Biochemist: Which surface of riboflavin kinase from Candidatus Curtissbacteria does this minibinder cover?

The target is: MKSSPIKIRAKVVEGAGRGRRLGIPTINLDPQAAGILEEGIWVCQALFPQAFWGVLHFGPRPVFNEEEKTLEVYLFDFDKNLQVPLHLDLEVFDYIREVADFESPKKLIERIEEDIRVAKQKIKSYQIR

The starting binder is: QEEVFEITFKYGGEEERLRVTYEDLGPVSPDTKIKIEIGGEEFEMDPIELLFFLAAREFNDDQ

Folding the sequences together gives this model.
Amino acid sequence: MKSSPIKIRAKVVEGAGRGRRLGIPTINLDPQAAGILEEGIWVCQALFPQAFWGVLHFGPRPVFNEEEKTLEVYLFDFDKNLQVPLHLDLEVFDYIREVADFESPKKLIERIEEDIRVAKQKIKSYQIR
Amino acid sequence: QEEVFEITFKYGGEEERLRVTYEDLGPVSPDTKIKIEIGGEEFEMDPIELLFFLAAREFNDDQ
């Protein structure tokens, strides 16, 4: 491990629900819990008590005309039948990148493919046994 | 004019094609909605939604 993960306990809040429409389980969290977290995209792990790896976004999401930052977690391989607790324990691992502008949708997707490769490598390196 | 391109990704051991359409307005900002067609259904995703969508499919395919 290059560094210790940042530990966050965050209240689960209502989100826009777009992840459910796409069949991707998302959890929206009170952004106040992020504290000093750098804005951007991170590898994270949610603890229920079992652990689920995921990616985390912290920062502005003006899609809904809100000035507030959002804290969102998308969990891989999450059992949709599990009840999400009122407060979620997270460990925030590797920083992937800041949210940025791109020259085109093609450039955006190329970077996303790189982000996914990096995240997979990091997660597999932590998954012992 | 709209830009149209396709990407290919694996899901459940099969390749899927994703059609991306975007107005030819130059750079993509974080609040830009990108039209994505999957299985004949159209969605609009901002760059963060698209990142998580693609990541979720790739990780689920590897597990």

Structural biologist: It covers the target's helix running from Pro105 to Ile123, strand residues including Val55 and Tyr74, and nearby loops. Every structure here is computed, and every effect on binding is a prediction, not a measurement.

Biochemist: Is predicted binding worse or better with isoleucine in place of the binder's Met45, glutamine in place of Leu51 and tyrosine in place of Phe52?

Structural biologist: Far worse, with no reliable pose. Originally, Met45 meets the target's Leu22, Leu51 its Ile41 and Ile112, and Phe52 its Val55 and Tyr74. Burying polar groups there may be costly, but no swap can be singled out.

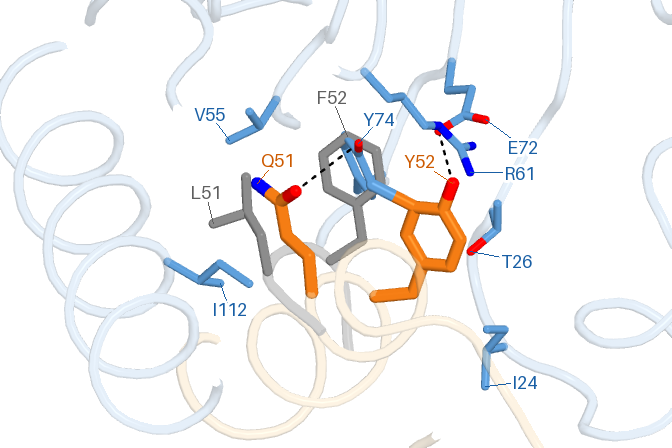
Tyrosine in place of Phe52 and glutamine in place of Leu51 near target Val55, Tyr74 and Ile112, with old side chains gray, new ones orange and target residues blue. Each close-up shows one of several predicted models, with close polar atoms joined by dashes; only those that persist from model to model count as bonds in the text.

Biochemist: Is the variant with leucine in place of Ile7 predicted to bind worse than the running best?

Structural biologist: No, it is about equivalent. Isoleucine reaches from the binder's first strand to the target's Ile109, while leucine makes no lasting contact. That touch seems dispensable, and the starting design stays.

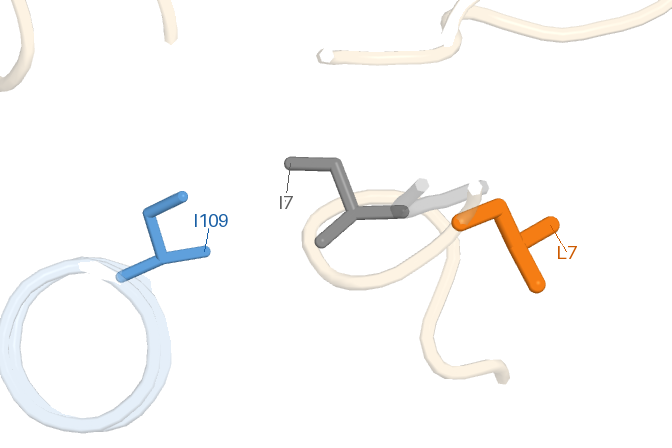
Leucine in place of Ile7, with target Ile109.

Biochemist: Do valine in place of Ile7, glutamine in place of Glu42, alanine in place of Pro47 and asparagine in place of Ala55 make the modelled binder stickier?

Structural biologist: No, far less sticky, and its placement becomes uncertain. Glu42 only grazes the target, but Pro47 rests against the target's Leu108 and Ala55 against its Phe76 and Ile116. Asparagine may suit that oily patch poorly, though the other swaps could contribute.

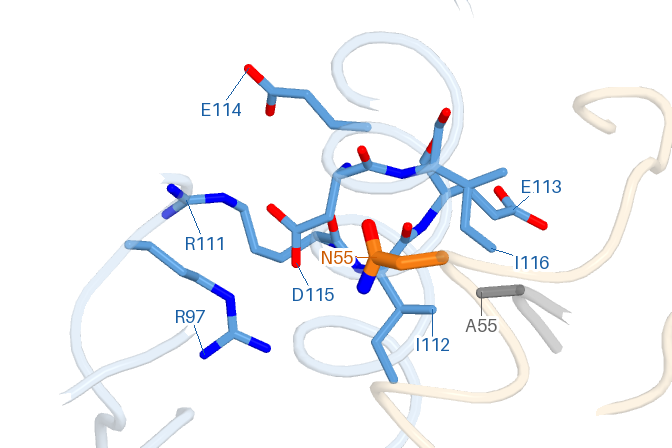
Asparagine in place of Ala55, overlaid on the earlier design's pose, near target Ile112, Asp115 and Ile116.

Biochemist: True or false: methionine in place of Phe5, histidine in place of Ser29, methionine in place of Pro47 and tryptophan in place of Phe52 strengthen predicted binding.

Structural biologist: False; it gets much weaker, with no trustworthy pose. Phe5 normally covers the target's Lys106 and Ile109, while Ser29 skims its Asp101. The larger side chains at binder positions 47 and 52 might crowd the interface, but that is conjecture.

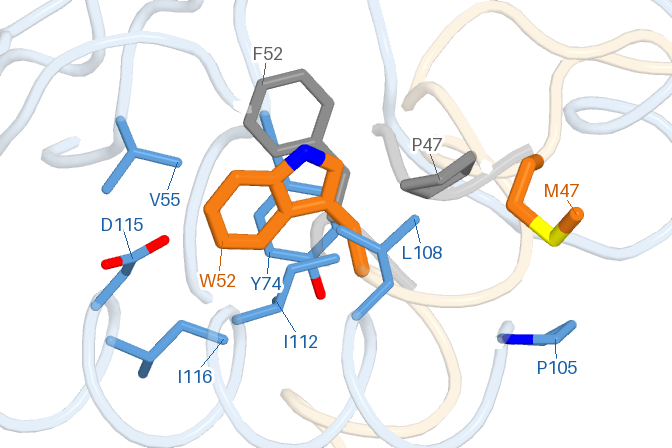
Tryptophan in place of Phe52 and methionine in place of Pro47, with target Val55, Tyr74 and Leu108.

Biochemist: Do isoleucine in place of Glu44, alanine in place of Asp46, glutamate in place of Ala56 and glutamate in place of Gln63 improve predicted binding?

Structural biologist: No, they make it worse. The binder loses Asp46's salt bridge to the target's Arg61, and Glu56 brings a charge against the target's Ile24 and Tyr74. Either could hurt. Binder positions 44 and 63 make no stable contact before or after.

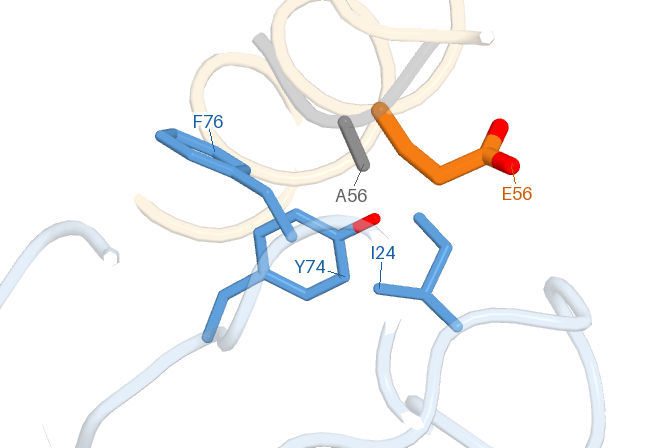
Glutamate in place of Ala56, with target Ile24, Tyr74 and Phe76.

Biochemist: Is modelled binding worse or better with serine in place of Val28, tryptophan in place of Phe43 and methionine in place of Leu50?

Structural biologist: Much worse, with no dependable pose. In the running best, Val28 lies against the target's Pro105 and forms a backbone hydrogen bond with its Phe102. Phe43 meets the target's Leu22, and Leu50 its Ile109 and Ile112. All these nonpolar contacts are altered together, so the cause is unresolved.

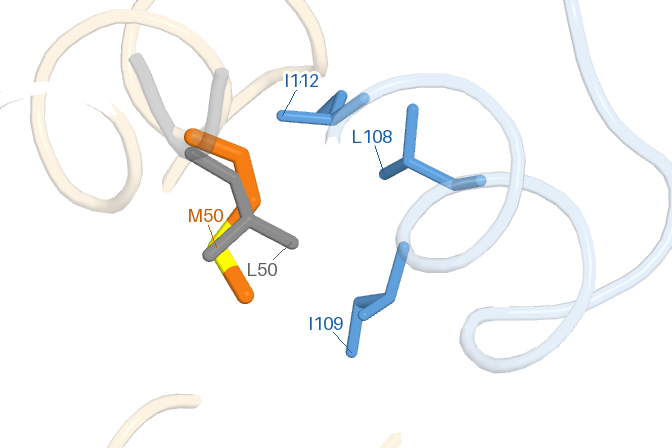
Methionine in place of Leu50, with target Leu108, Ile109 and Ile112.

Biochemist: Is the variant with tyrosine in place of Phe53 a worse predicted binder than the running best?

Structural biologist: No, it is comparable. Either ring lies against the target's Leu22 and Ile24, so the hydroxyl seems tolerated without helping. We keep phenylalanine.

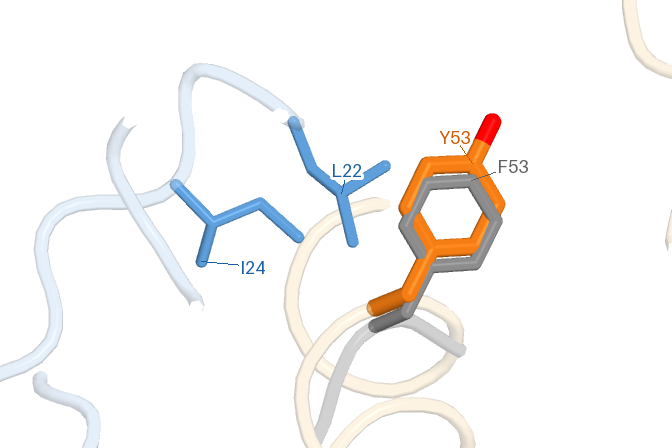
Tyrosine in place of Phe53, with target Leu22 and Ile24.

Biochemist: Should lysine in place of Pro27, methionine in place of Ala55 and tyrosine in place of Phe59 make the binder stickier?

Structural biologist: No, it is predicted to be about equally sticky. Binder position 27 stays peripheral. Met55 adds contacts with the target's Val55 and Asp115, while Tyr59 keeps the target's Phe76 and gains Asp77 but leaves Ala119, Lys120 and Ile123. Gain and loss may cancel, and nothing carries forward.

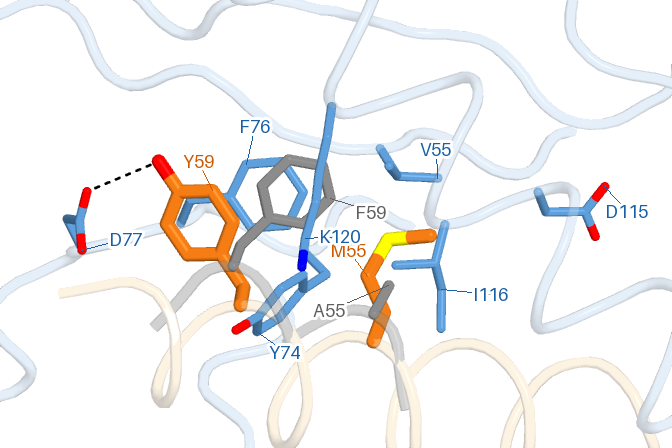
Tyrosine in place of Phe59 and methionine in place of Ala55, with target Val55, Phe76, Asp77 and Ile116.

Biochemist: True or false: phenylalanine in place of the binder's Tyr22 strengthens predicted binding.

Structural biologist: True, it improves, and this becomes the running best. Tyrosine meets only the target's Pro105, whereas phenylalanine also reaches Leu108 and Ile109. Shedding the hydroxyl probably lets the ring settle against the nonpolar face of that helix.

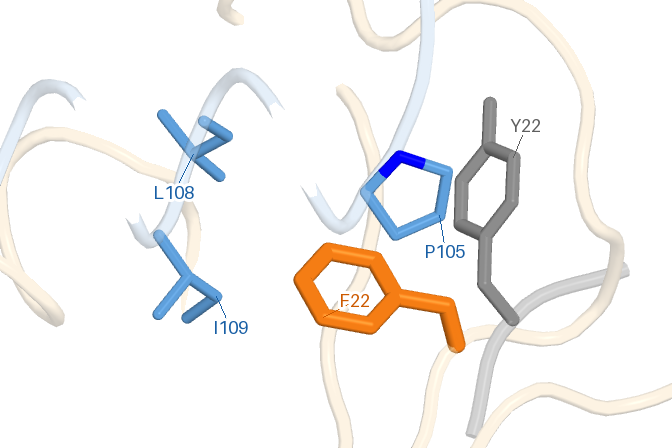
Phenylalanine in place of Tyr22, with target Pro105, Leu108 and Ile109.

Biochemist: Do serine in place of Leu25, threonine in place of Ser29, glutamine in place of Glu49 and phenylalanine in place of Ala55 improve modelled binding?

Structural biologist: Yes, and all are kept. Where alanine now touches just the target's Ile116, Phe55 also reaches its Val55, Phe76, Asp115 and Ala119. Filling that pocket is a plausible reason, though not an isolated one. Thr29 settles against the target's Asp101, Gln49 trades a salt bridge with its Arg61 for contact with Arg18, and Ser25 stays marginal.

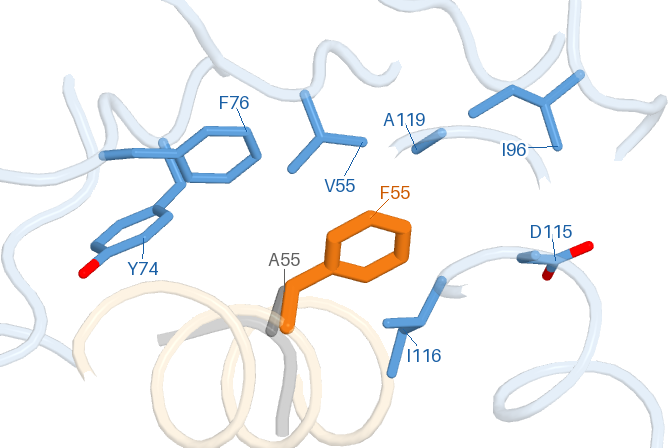
Phenylalanine in place of Ala55, with target Val55, Phe76, Asp115, Ile116 and Ala119.

Biochemist: Is predicted binding worse or better with alanine in place of Met45, leucine in place of Ile48 and methionine in place of Phe55?

Structural biologist: Neither, so the running best stands. Met55 reaches the same target residues as phenylalanine, suggesting that nonpolar bulk matters more than aromaticity. Ala45 lets go of the target's Leu22, and Leu48 keeps its His57 while exchanging Val99 for Ile41 and Arg61.

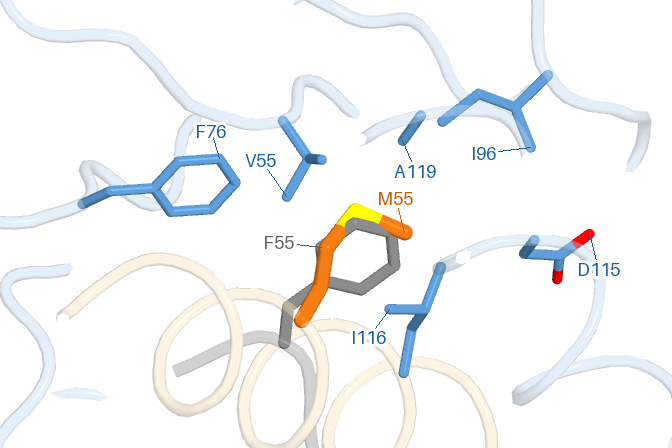
Methionine in place of Phe55, with target Val55, Phe76 and Ile116.

Biochemist: Is the variant with alanine in place of Pro30, lysine in place of Asp31 and methionine in place of Glu58 expected to bind worse than the running best?

Structural biologist: No, better, and it takes over. Ala30 shifts from the target's Val99 to its Pro62, which binder position 31 touches before and after. Met58 stays against the target's Ile116 but gives up a salt bridge to Lys120. Meanwhile the binder's Phe59 and Asp61 gain backbone hydrogen bonds to that lysine, and Asn60 bonds to the target's Asp77. A better-seated tail may help, but no single swap can be credited.

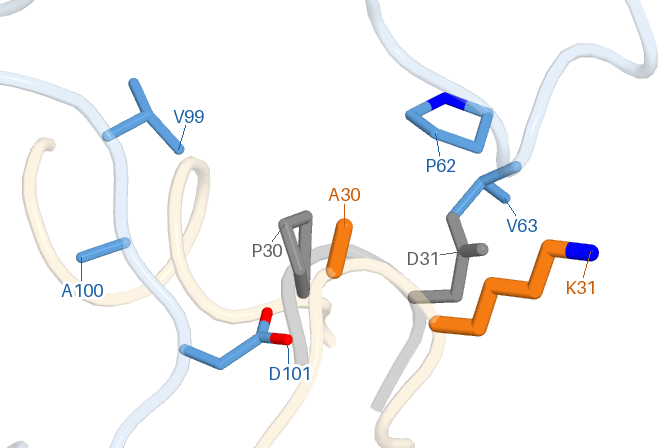
Alanine in place of Pro30 and lysine in place of Asp31, with target Pro62 and Val99.

Biochemist: Does lysine in place of Glu41 make the modelled binder stickier?

Structural biologist: No, about equally sticky. Neither side chain engages the target from this binder strand, which probably explains why reversing the charge matters little. Glutamate stays.

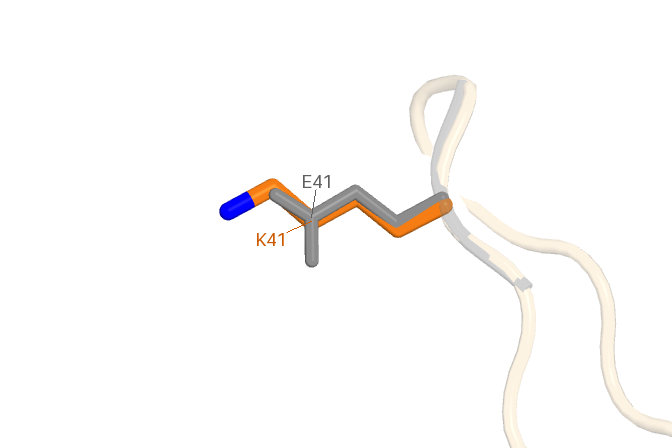
Lysine in place of Glu41, with no target residue close enough to draw.

Biochemist: True or false: proline in place of Glu23, isoleucine in place of Glu44 and leucine in place of Ile48 strengthen predicted binding.

Structural biologist: False; it is essentially unchanged, and none is kept. Binder position 23 stays off the interface, Ile44 merely brushes the target's Leu22, and Leu48 retains its His57 and Arg61 while losing Val99.

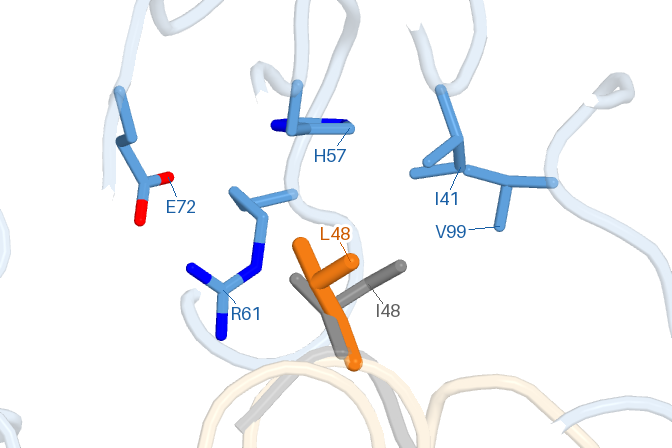
Leucine in place of Ile48, with target His57, Arg61 and Val99.

Biochemist: Do asparagine in place of Pro27, isoleucine in place of Val28 and aspartate in place of Phe59 improve predicted binding?

Structural biologist: No, they make it worse. Asn27 stays peripheral, and Ile28 keeps the backbone bond to the target's Phe102 while adding contact with Leu108. Asp59 is the likelier cause: despite new hydrogen bonds, it abandons the target's Ala119, Lys120 and Ile123 and puts a negative charge near its Asp77.

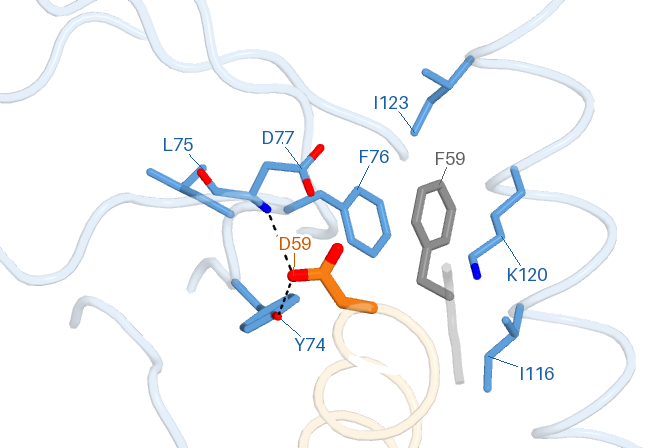
Aspartate in place of Phe59, with target Tyr74, Phe76, Asp77, Lys120 and Ile123.

Biochemist: Is modelled binding worse or better with asparagine in place of Thr29, isoleucine in place of Leu51, proline in place of Phe55 and methionine in place of Ala56?

Structural biologist: Far worse. Pro55 touches only the target's Ile112 and Ile116, vacating most of the pocket, and proline may distort the binder's helix. Ile51 trades the target's Ile41 for Leu108, Asn29 loosens from its Asp101, and Met56 adds its Ile24. Proline is my suspect, but the swaps come together.

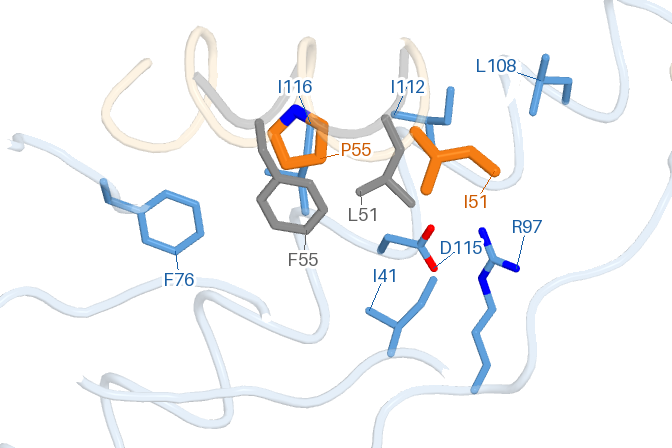
Proline in place of Phe55 and isoleucine in place of Leu51, with target Ile41, Phe76, Ile112 and Ile116.

Biochemist: Which design is best overall?

Structural biologist: The one carrying Phe22, then Ser25, Thr29, Gln49 and Phe55, then Ala30, Lys31 and Met58. It is predicted to bind far better than the start, with a confidently modelled interface.

Its sequence is: QEEVFEITFKYGGEEERLRVTFEDSGPVTAKTKIKIEIGGEEFEMDPIQLLFFLFARMFNDDQ

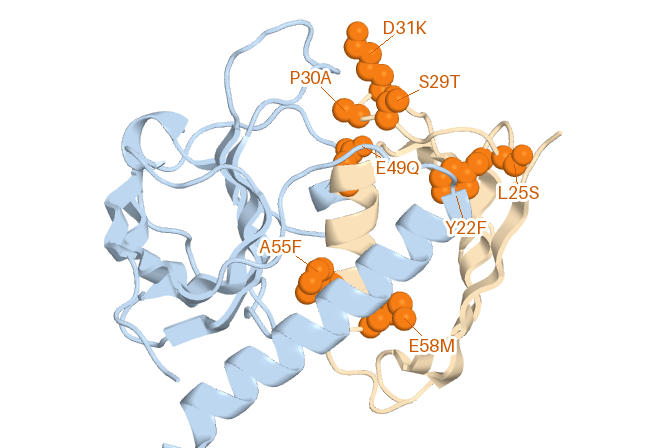
The final complex, with the target pale blue, the binder pale orange and side chains that differ from the start as orange spheres.

Biochemist: So what does this target want from a binder?

Structural biologist: The predictions favor broad nonpolar coverage. That means phenylalanine at binder position 22 against the target's Pro105, Leu108 and Ile109, the only gain traced to a single swap. It also means phenylalanine or methionine at 55 between the target's Phe76 and Ile116, and an aromatic ring at 59. The binder's Leu50, Leu51 and Phe52 appear worth keeping, along with Val28's backbone bond and Asp46's salt bridge, while positions 41, 48 and 53 tolerate the alternatives tried.

Though the evidence comes from combined swaps, the predictions argue against polar side chains at binder positions 51 and 55, proline within the helix, extra bulk at 52, and negative charge at 56 or 59.